Engineer: The target is a bacterial ShKT domain-containing protein, possibly just one domain of it. The site is mostly loops, with a little helix and strand, and the binder is an antibody Fv.

Target sequence: MKRYRINKNTSNNPNGNNEVHNEDCYFYSRILSYEDLGLHVNCQSAVAEAKRRCYVRADGCKTCSPTCHRG

Starting design: VH: QVQLQESGPGLVKPSETLSLTCTVSGGSISGRFWSWVRQPPGKGLEWIGYIRRRGITNYNPSLKSRLTISVDMSKSQFSLTLSSATAADTAVYYCARDSDDEEINAILYWGQGTLVTVSS VL: DIVMTQSPLSLPVTPGEPASISCRSSQSFLQELDHDLLAWYLQKPGQSPQLLIYLVSNRLSGVPDRFSGSGSGTDFTLKISRVEAEDVGVYYCMQSQDQSYTFGQGTRLEIK

Predicted structure:
């Protein structure tokens, strides 16, 4: 299990997606405005939790969560 | 106060391995970005690579095939090896660490640097 | 890999006059983040580099307010409103946007 974060601000994201990052991701420590999603066994679980919290376009980070990344 | 000190041989023969160690004091080594940066005499800074949490490394692509960065937690040290040294590897080598402040997200702490000369 | 290109490479300045240093990236910074990880460093003669500006425009605590940073995308600028003798040295921009760090070539600021 790994801890996940989701970025709150999408101003530079052309598709308007908030992305989930696991704790080993380079960007996990680099996002300034985020919400902690807790521990998850995989990115599918983290994305599902983010959508439950109303991040309706939640997506996986291309780098750390490629199987959940849709663009 | 975090302090960093480079150590290692000042002279390396061509084709041999360049090895340096950074000794860290005044703070924990775990959980942060720990970089090596070099500066050939009279030239600019070149980032070599870092090691961070869980031993995750990222290397300058131009050096990646020859480069290893590792950490020894018990000695509060992280190390650099660069195989197949050439004269182009002659430089002052700095060890460095990113700020503790997540908002800064930049290298803040630097060692004093140590000159390594690759020469016959 | 992102290449950072500085201009000018040599900058002689009369004390009390302004100075401006440009830093350009070879490609737009990745949109994984909602901000630009662009920093400016000063290396005074015989010293290790020191951080001046982070996140494009934020001065590190203790850095005089005559230093300012600006820019976005591919074009970034460091300005010194009134150069002082203590400002002599080599200025580097650095990006940490895409997992690898890259420095510009450096701008040597000298008093003429």
């Amino acid at each position: 299990m790994k801890r996940y974060r989701i970025n709150k601000n999408t101003s530079n994201n052309p598709n308007g997606n908030n992305e989930v990052h696991n704790e080993d991701c380079y960007f996990y420590s680099r996002i300034l405005s985020y919400e902690d999603l807790g521990l998850h066994v995989n990115c599918q679980s983290a994305v599902a939790e983010a959508k439950r919290r109303c991040y309706v376009r939640a997506d996986g980070c291309k780098t750390c969560s490629p199987t959940c990344h849709r663009g | 106060q975090v302090q960093l000190q480079e150590s290692g041989p000042g002279l390396v023969k061509p084709s041999e391995t360049l090895s340096l160690t950074c000794t860290v004091s005044g703070g924990s080594i775990s959980g942060r970005f720990w970089s090596w940066v070099r500066q050939p005499p009279g030239k600019g800074l070149e980032w070599i690579g870092y090691i961070r949490r869980r031993g995750i490394t990222n290397y300058n692509p131009s050096l990646k095939s020859r480069l290893t960065i590792s950490v020894d937690m018990s000695k509060s040290q992280f190390s650099l090896t660069l195989s197949s040294a050439t004269a182009a590897d002659t430089a002052v080598y700095y060890c460095a660490r990113d700020s503790d402040d997540e908002e800064i997200n930049a290298i803040l702490y630097w060692g004093q640097g140590t000159l390594v000369t690759v020469s016959s | 890999d992102i290449v950072m290109t500085q201009s000018p490479l040599s900058l002689p300045v009369t004390p009390g006059e302004p100075a401006s240093i440009s830093c350009r990236s070879s490609q737009s910074f990745l949109q994984e983040l909602d901000h630009d990880l662009l920093a400016w460093y000063l290396q005074k003669p015989g010293q290790s580099p020191q951080l001046l500006i982070y996140l494009v425009s934020n001065r590190l605590s203790g850095v005089p307010d005559r230093f300012s940073g600006s820019g976005s995308g591919t074009d970034f600028t460091l300005k010194i409103s009134r150069v002082e003798a203590e400002d002599v040295g080599v200025y580097y921009c650095m990006q940490s946007q895409d997992q690898s760090y890259t420095f510009g070539q450096g701008t040597r600021l000298e008093i003429k």

Where does the antibody sit?

Analyst: VH arginines face the target's acidic E23 and D24, both chains surround its Y26 and R30, and VL CDR-L1 lies along its F27. Numbering is sequential along each chain, and residues without a VH or VL label are the target's. All structures and outcomes here are computed, with no experimental check.

Engineer: What does VH D98E/N105L with VL Q31H do?

Analyst: It is predicted to strengthen binding and becomes the working design. VH E98 keeps the salt bridge to R30. VH L105 gives up a hydrogen bond to R30 but lies against both R30 and L32, while VL H31 sits closer to N12. Better packing may explain the gain.

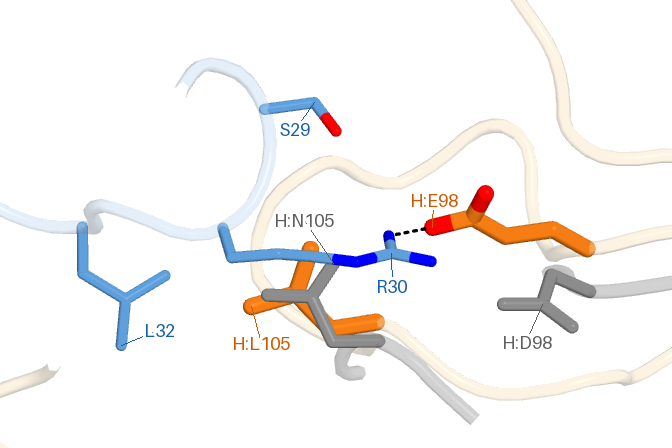
VH N105L/D98E near target S29, R30 and L32, with old side chains gray, new ones orange and target residues blue. The close-ups each come from a single predicted structure, whose polar contacts are dashed; some don't hold up in repeat predictions, and the text doesn't count them.

Engineer: And VH R32K with VL Q97N/Q99E?

Analyst: Predicted binding is essentially unchanged, so the working design stays. VH 32 has no lasting contact either way, VL 97 still only grazes Y26 and F27, and VL 99 still rests against Y26.

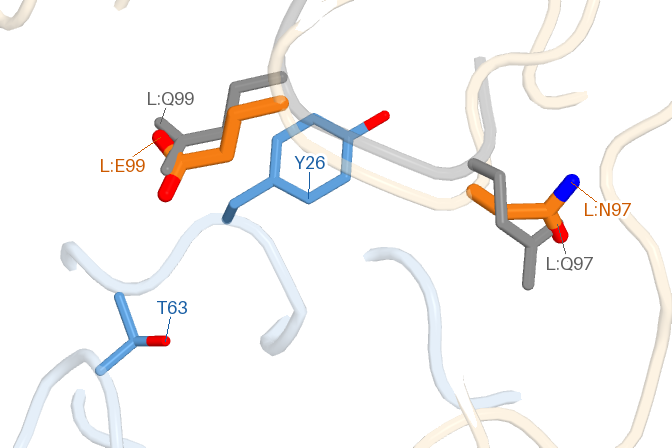
VL Q99E/Q97N with target Y26 and T63.

Engineer: What about VH R32K/L108A with VL Q97N?

Analyst: This is predicted to stabilize the complex, and all three edits carry forward. None changes its own contacts. Elsewhere, the VL D98 backbone gains a hydrogen bond to Y26, and VL Y101 loses one to R30. The contacts do not clearly explain the improvement.

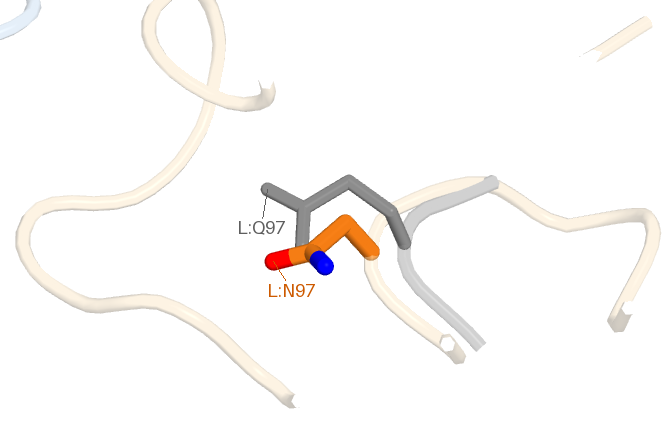
VL Q97N, with no target residue close enough to draw.

Engineer: How about VH R52K/E98L with VL L33F?

Analyst: Predicted binding is sharply reduced. The antibody can no longer be placed reliably, so new contacts are unknown. Leucine cannot replace VH E98's salt bridge to R30. The edits also disturb VH R52, which bonded to the D24 backbone, and VL L33, which nestled among F27, R30 and I31.

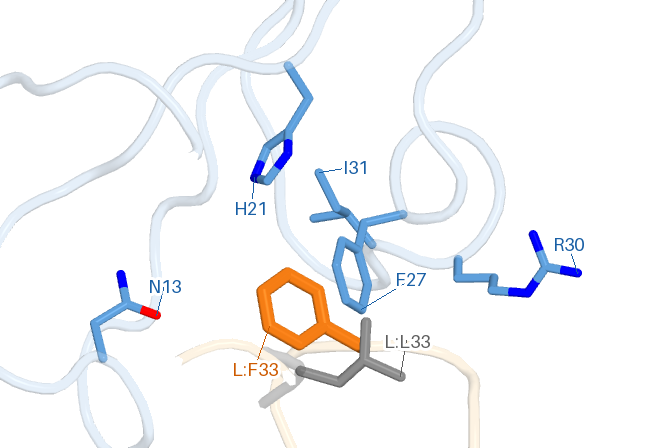
VL L33F with target N13, H21, F27, R30 and I31.

Engineer: And VH R52S/R53Y with VL Y101L?

Analyst: These are predicted to be very harmful. VH S52 loses the D24 backbone bond, and VH Y53 cannot form the salt bridges to E23 and D24. VL L101 still touches Y26 but cannot hydrogen-bond to it. Removing positive charge opposite an acidic patch is a likely cost.

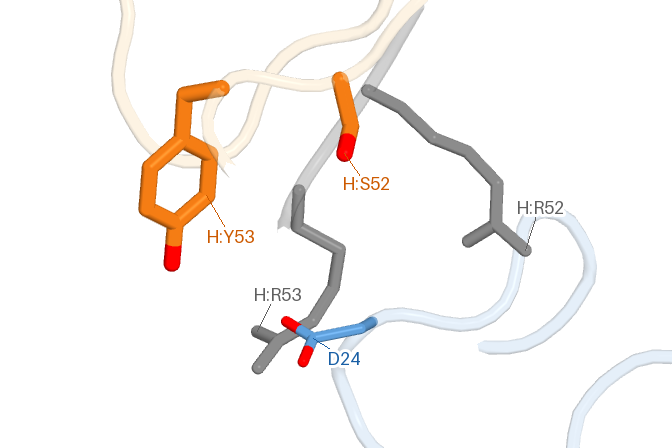
VH R53Y/R52S near target D24, with the old binder laid onto the new pose.

Engineer: What happens with VL H35Y/S96Q/Q99P?

Analyst: The set is predicted to weaken binding. VL 35 keeps its R30 backbone bond and L32 contact, and VL 96 and 99 still engage Y26. VL D98 loses its backbone bond to Y26 while VL Y101 regains R30, which leaves the cause unclear.

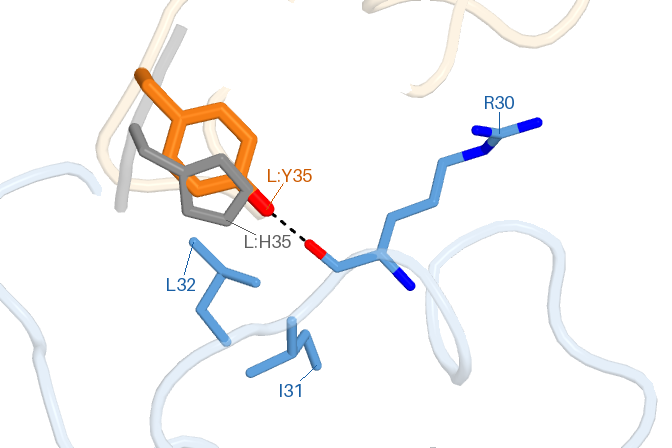
VL H35Y with target R30, I31 and L32.

Engineer: And VH F33P/L105F with VL L30Y?

Analyst: That is predicted to destabilize the complex. VH F33 covered Y26 and R30, whereas proline only brushes R30. VH F105 trades L32 for S29. VL Y30 gains a hydrogen bond to E19 and contact with F27, apparently too little to compensate.

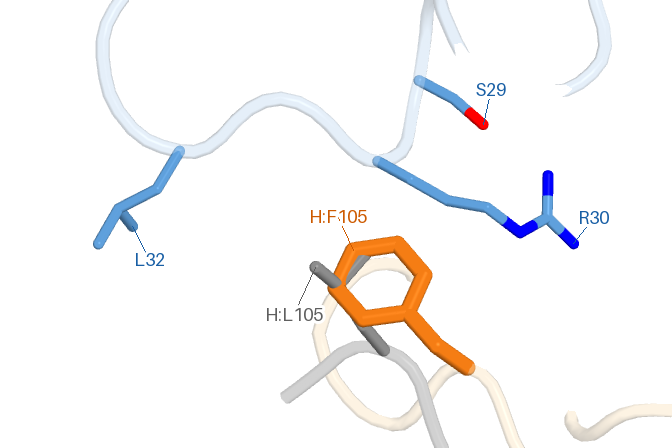
VH L105F with target S29, R30 and L32.

Engineer: What of VH I56H/L105H with VL Q99L?

Analyst: Predicted binding is greatly reduced. VH H56 largely loses isoleucine's contact with D24. VH H105 bonds to the S29 backbone but leaves L32, while VL L99 adds F27 to its Y26 contact. Losing nonpolar packing at the VH positions may outweigh those gains.

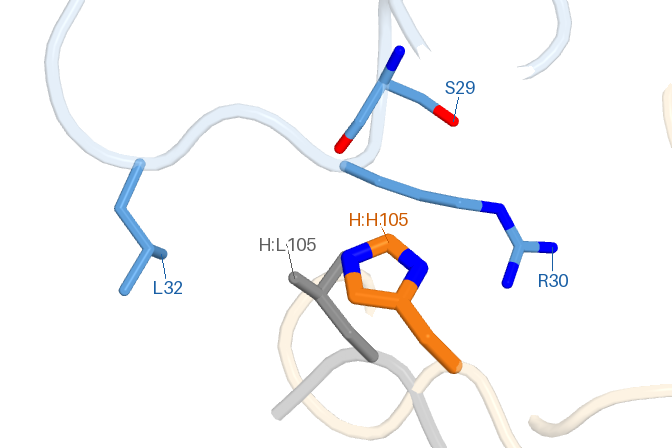
VH L105H with target S29, R30 and L32.

Engineer: How does VH E98D with VL H31K/Q99E fare?

Analyst: It is predicted to be harmless, but brings no gain and is not kept. The shorter acid at VH 98 still reaches R30, VL 31 remains only loosely near N12, and VL E99 stays against Y26.

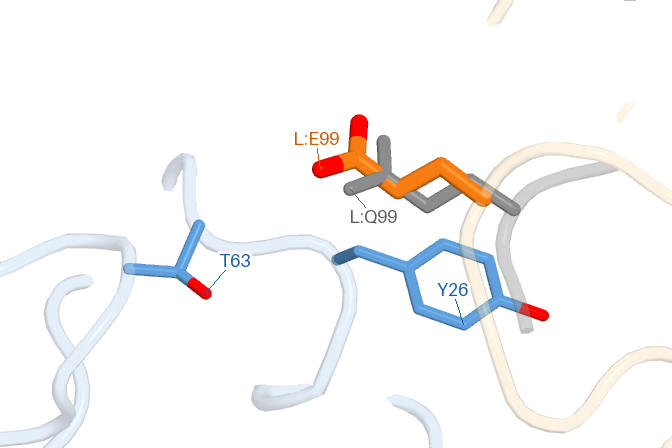
VL Q99E with target Y26 and T63.

Engineer: And VH R53H with VL D34E/Y101L?

Analyst: Predicted binding is reduced. The longer VL E34 adds hydrogen bonds to N9 and S33, but VL L101 loses the bond to Y26. VH H53 loses the salt bridges to E23 and D24. VH R52 picks up one to D24, perhaps a partial substitute.

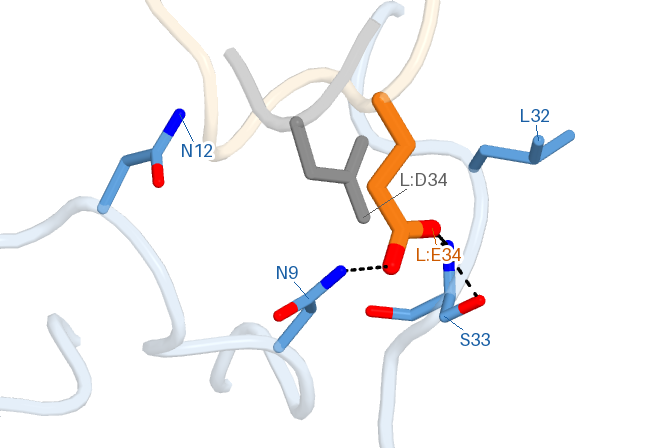
VL D34E with target N9, N12, L32 and S33.

Engineer: What about VL L30P/H31Y/Q99E?

Analyst: Predicted binding is improved, making this the working design. VL H31 only skimmed N12, N13 and P14. Tyrosine lays its ring against them, and its hydroxyl can supply the new hydrogen bond to E19. VL P30 newly contacts F27, while VL E99 stays on Y26. The CDR-L1 pair probably provides the gain, though neither edit appears alone.

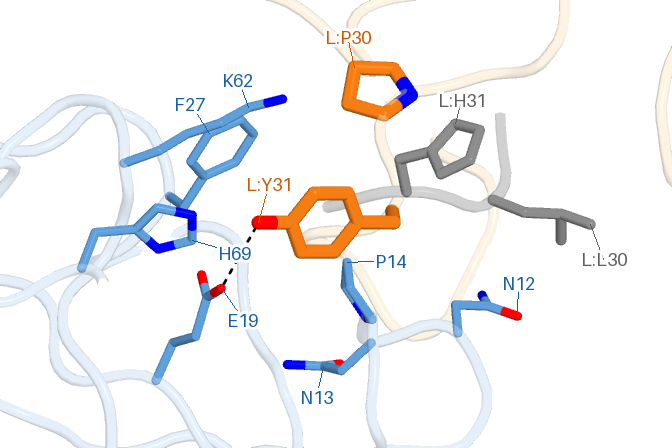
VL H31Y/L30P with target N12, N13, P14, E19, F27, K62 and H69.

Engineer: And VH E98Y with VL D98Y/Y101N?

Analyst: They are predicted to destabilize the complex severely, leaving its arrangement uncertain. VL D98 was only marginally near Y26, so the likelier costs are losing the VH acid paired with R30 and the VL Y101 ring against Y26.

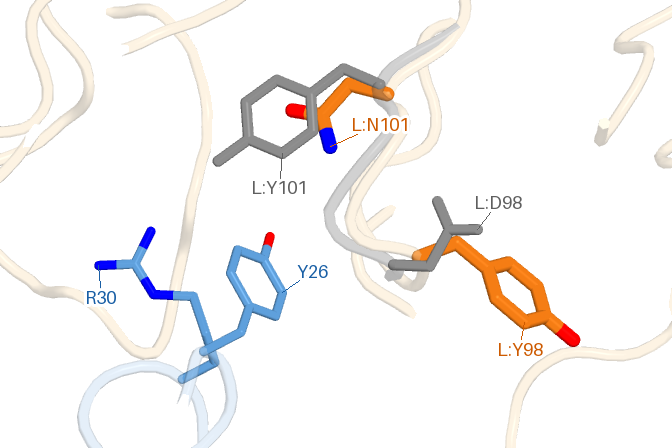
VL Y101N/D98Y near target Y26 and R30, with the variant laid onto the earlier design's pose.

Engineer: What about VH E98Q with VL D98K/Y101L?

Analyst: This is predicted to weaken binding greatly, again without a trustworthy placement. Glutamine has glutamate's shape but no charge, which suggests R30 needs an acid. However, VL Y101's hydrogen bond to Y26 is also removed, so the blame cannot be divided.

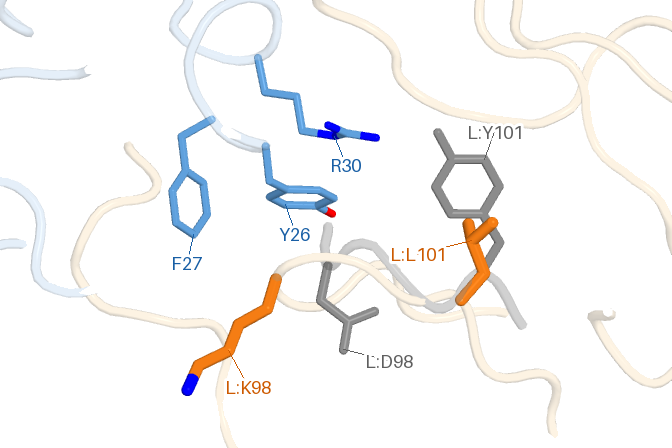
VL D98K/Y101L with target Y26, F27 and R30.

Engineer: And VH E98D/L105N with VL Y31D?

Analyst: The combination is predicted to be harmful. VH D98 keeps the salt bridge, and VH N105 exchanges L32 contact for hydrogen bonds to S29 and R30. VL D31 loses tyrosine's packing and E19 bond, and may be repelled by that acid. VL P30 also leaves F27.

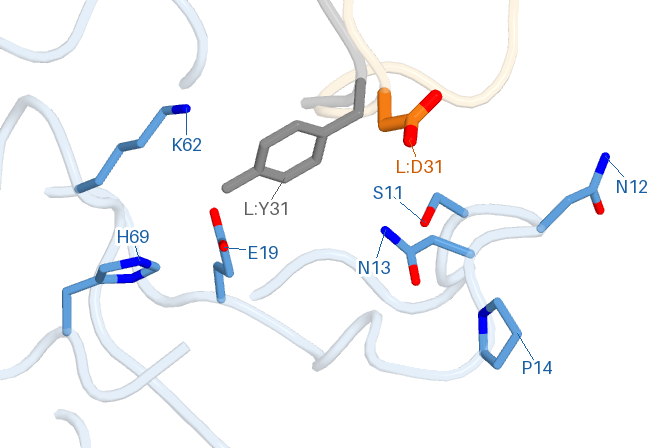
VL Y31D with target S11, N12, N13, P14, E19, K62 and H69.

Engineer: How about VH R52M with VL L33V/E99W?

Analyst: Predicted binding is reduced by a wide margin. Methionine cannot make VH R52's bond to the D24 backbone, and neighboring VH R53 loses its D24 salt bridge. The shorter VL V33 misses I31, while VL W99 adds no partner beyond Y26.

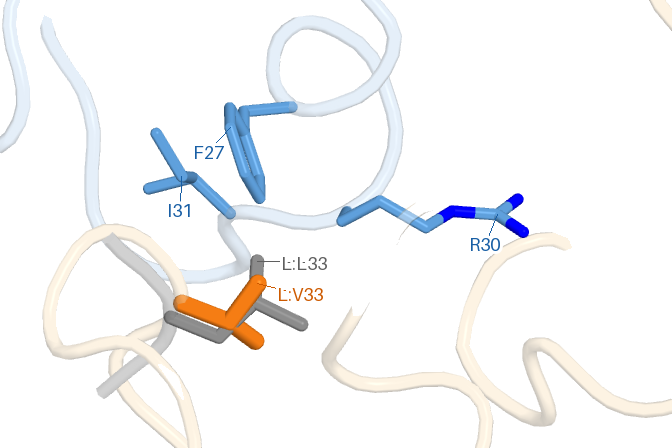
VL L33V with target F27, R30 and I31.

Engineer: And VH I56R/L105N with VL Y31Q?

Analyst: These are predicted to weaken binding substantially. VH R56 gains a salt bridge to D24 but approaches the positively charged K2. VH N105 again swaps L32 for hydrogen bonds, and VL Q31 retains only N12. Extra polar contacts seem unable to replace the lost packing.

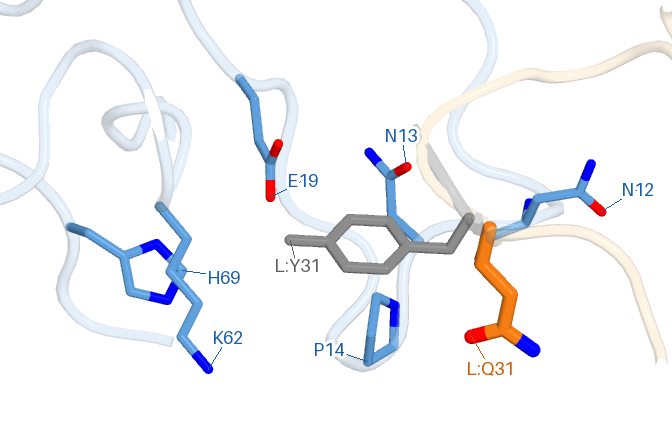
VL Y31Q with target N12, N13, P14, E19, K62 and H69.

Engineer: What does VH R52F with VL Y31H/H35Y do?

Analyst: It is predicted to be strongly harmful. VH F52 touches D24 without bonding to its backbone, and VH R54 loses its D24 salt bridge. VL H31 keeps only N12, while VL Y35 preserves histidine's contacts. The losses at VH 52 and VL 31 are both plausible causes.

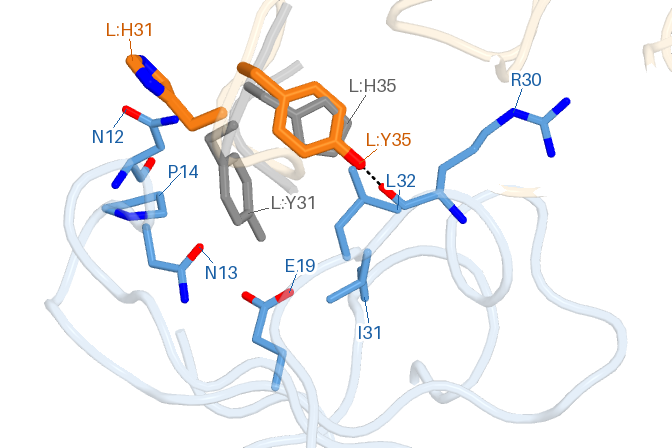
VL Y31H/H35Y with target N12, N13, P14, E19, R30, I31 and L32.

Engineer: Which design is best overall?

Analyst: The one carrying VH R32K/D98E/N105L/L108A and VL L30P/Q31Y/Q97N/Q99E. Its predicted binding is greatly improved over the start, and its interface is modelled with confidence.

Final design: VH: QVQLQESGPGLVKPSETLSLTCTVSGGSISGKFWSWVRQPPGKGLEWIGYIRRRGITNYNPSLKSRLTISVDMSKSQFSLTLSSATAADTAVYYCARESDDEEILAIAYWGQGTLVTVSS VL: DIVMTQSPLSLPVTPGEPASISCRSSQSFPYELDHDLLAWYLQKPGQSPQLLIYLVSNRLSGVPDRFSGSGSGTDFTLKISRVEAEDVGVYYCMQSNDESYTFGQGTRLEIK

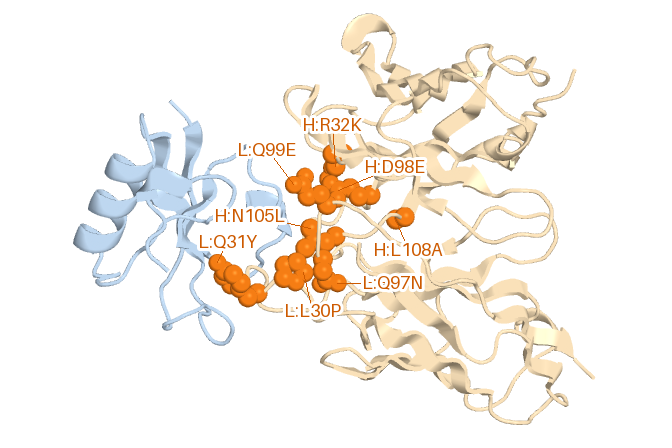
The whole final complex, with the target pale blue, the binder pale orange and side chains that differ from the start as orange spheres.

Engineer: So what does this target want from a binder?

Analyst: Edits always come in groups, so single-position preferences are inferences. The predictions favor arginines at VH 52 and 53 facing E23 and D24, and either acid at VH 98 facing R30. Around Y26 they favor the aromatic VH F33 and VL Y101. They also favor nonpolar packing from VH I56 on D24, VH L105 on R30 and L32, and VL L33 among F27, R30 and I31. In CDR-L1, they favor proline at VL 30 against F27, alongside tyrosine at VL 31 covering N12 to P14 and bonding to E19.

They disfavor removing those charges, shrinking those rings, or trading snug packing for extra hydrogen bonds.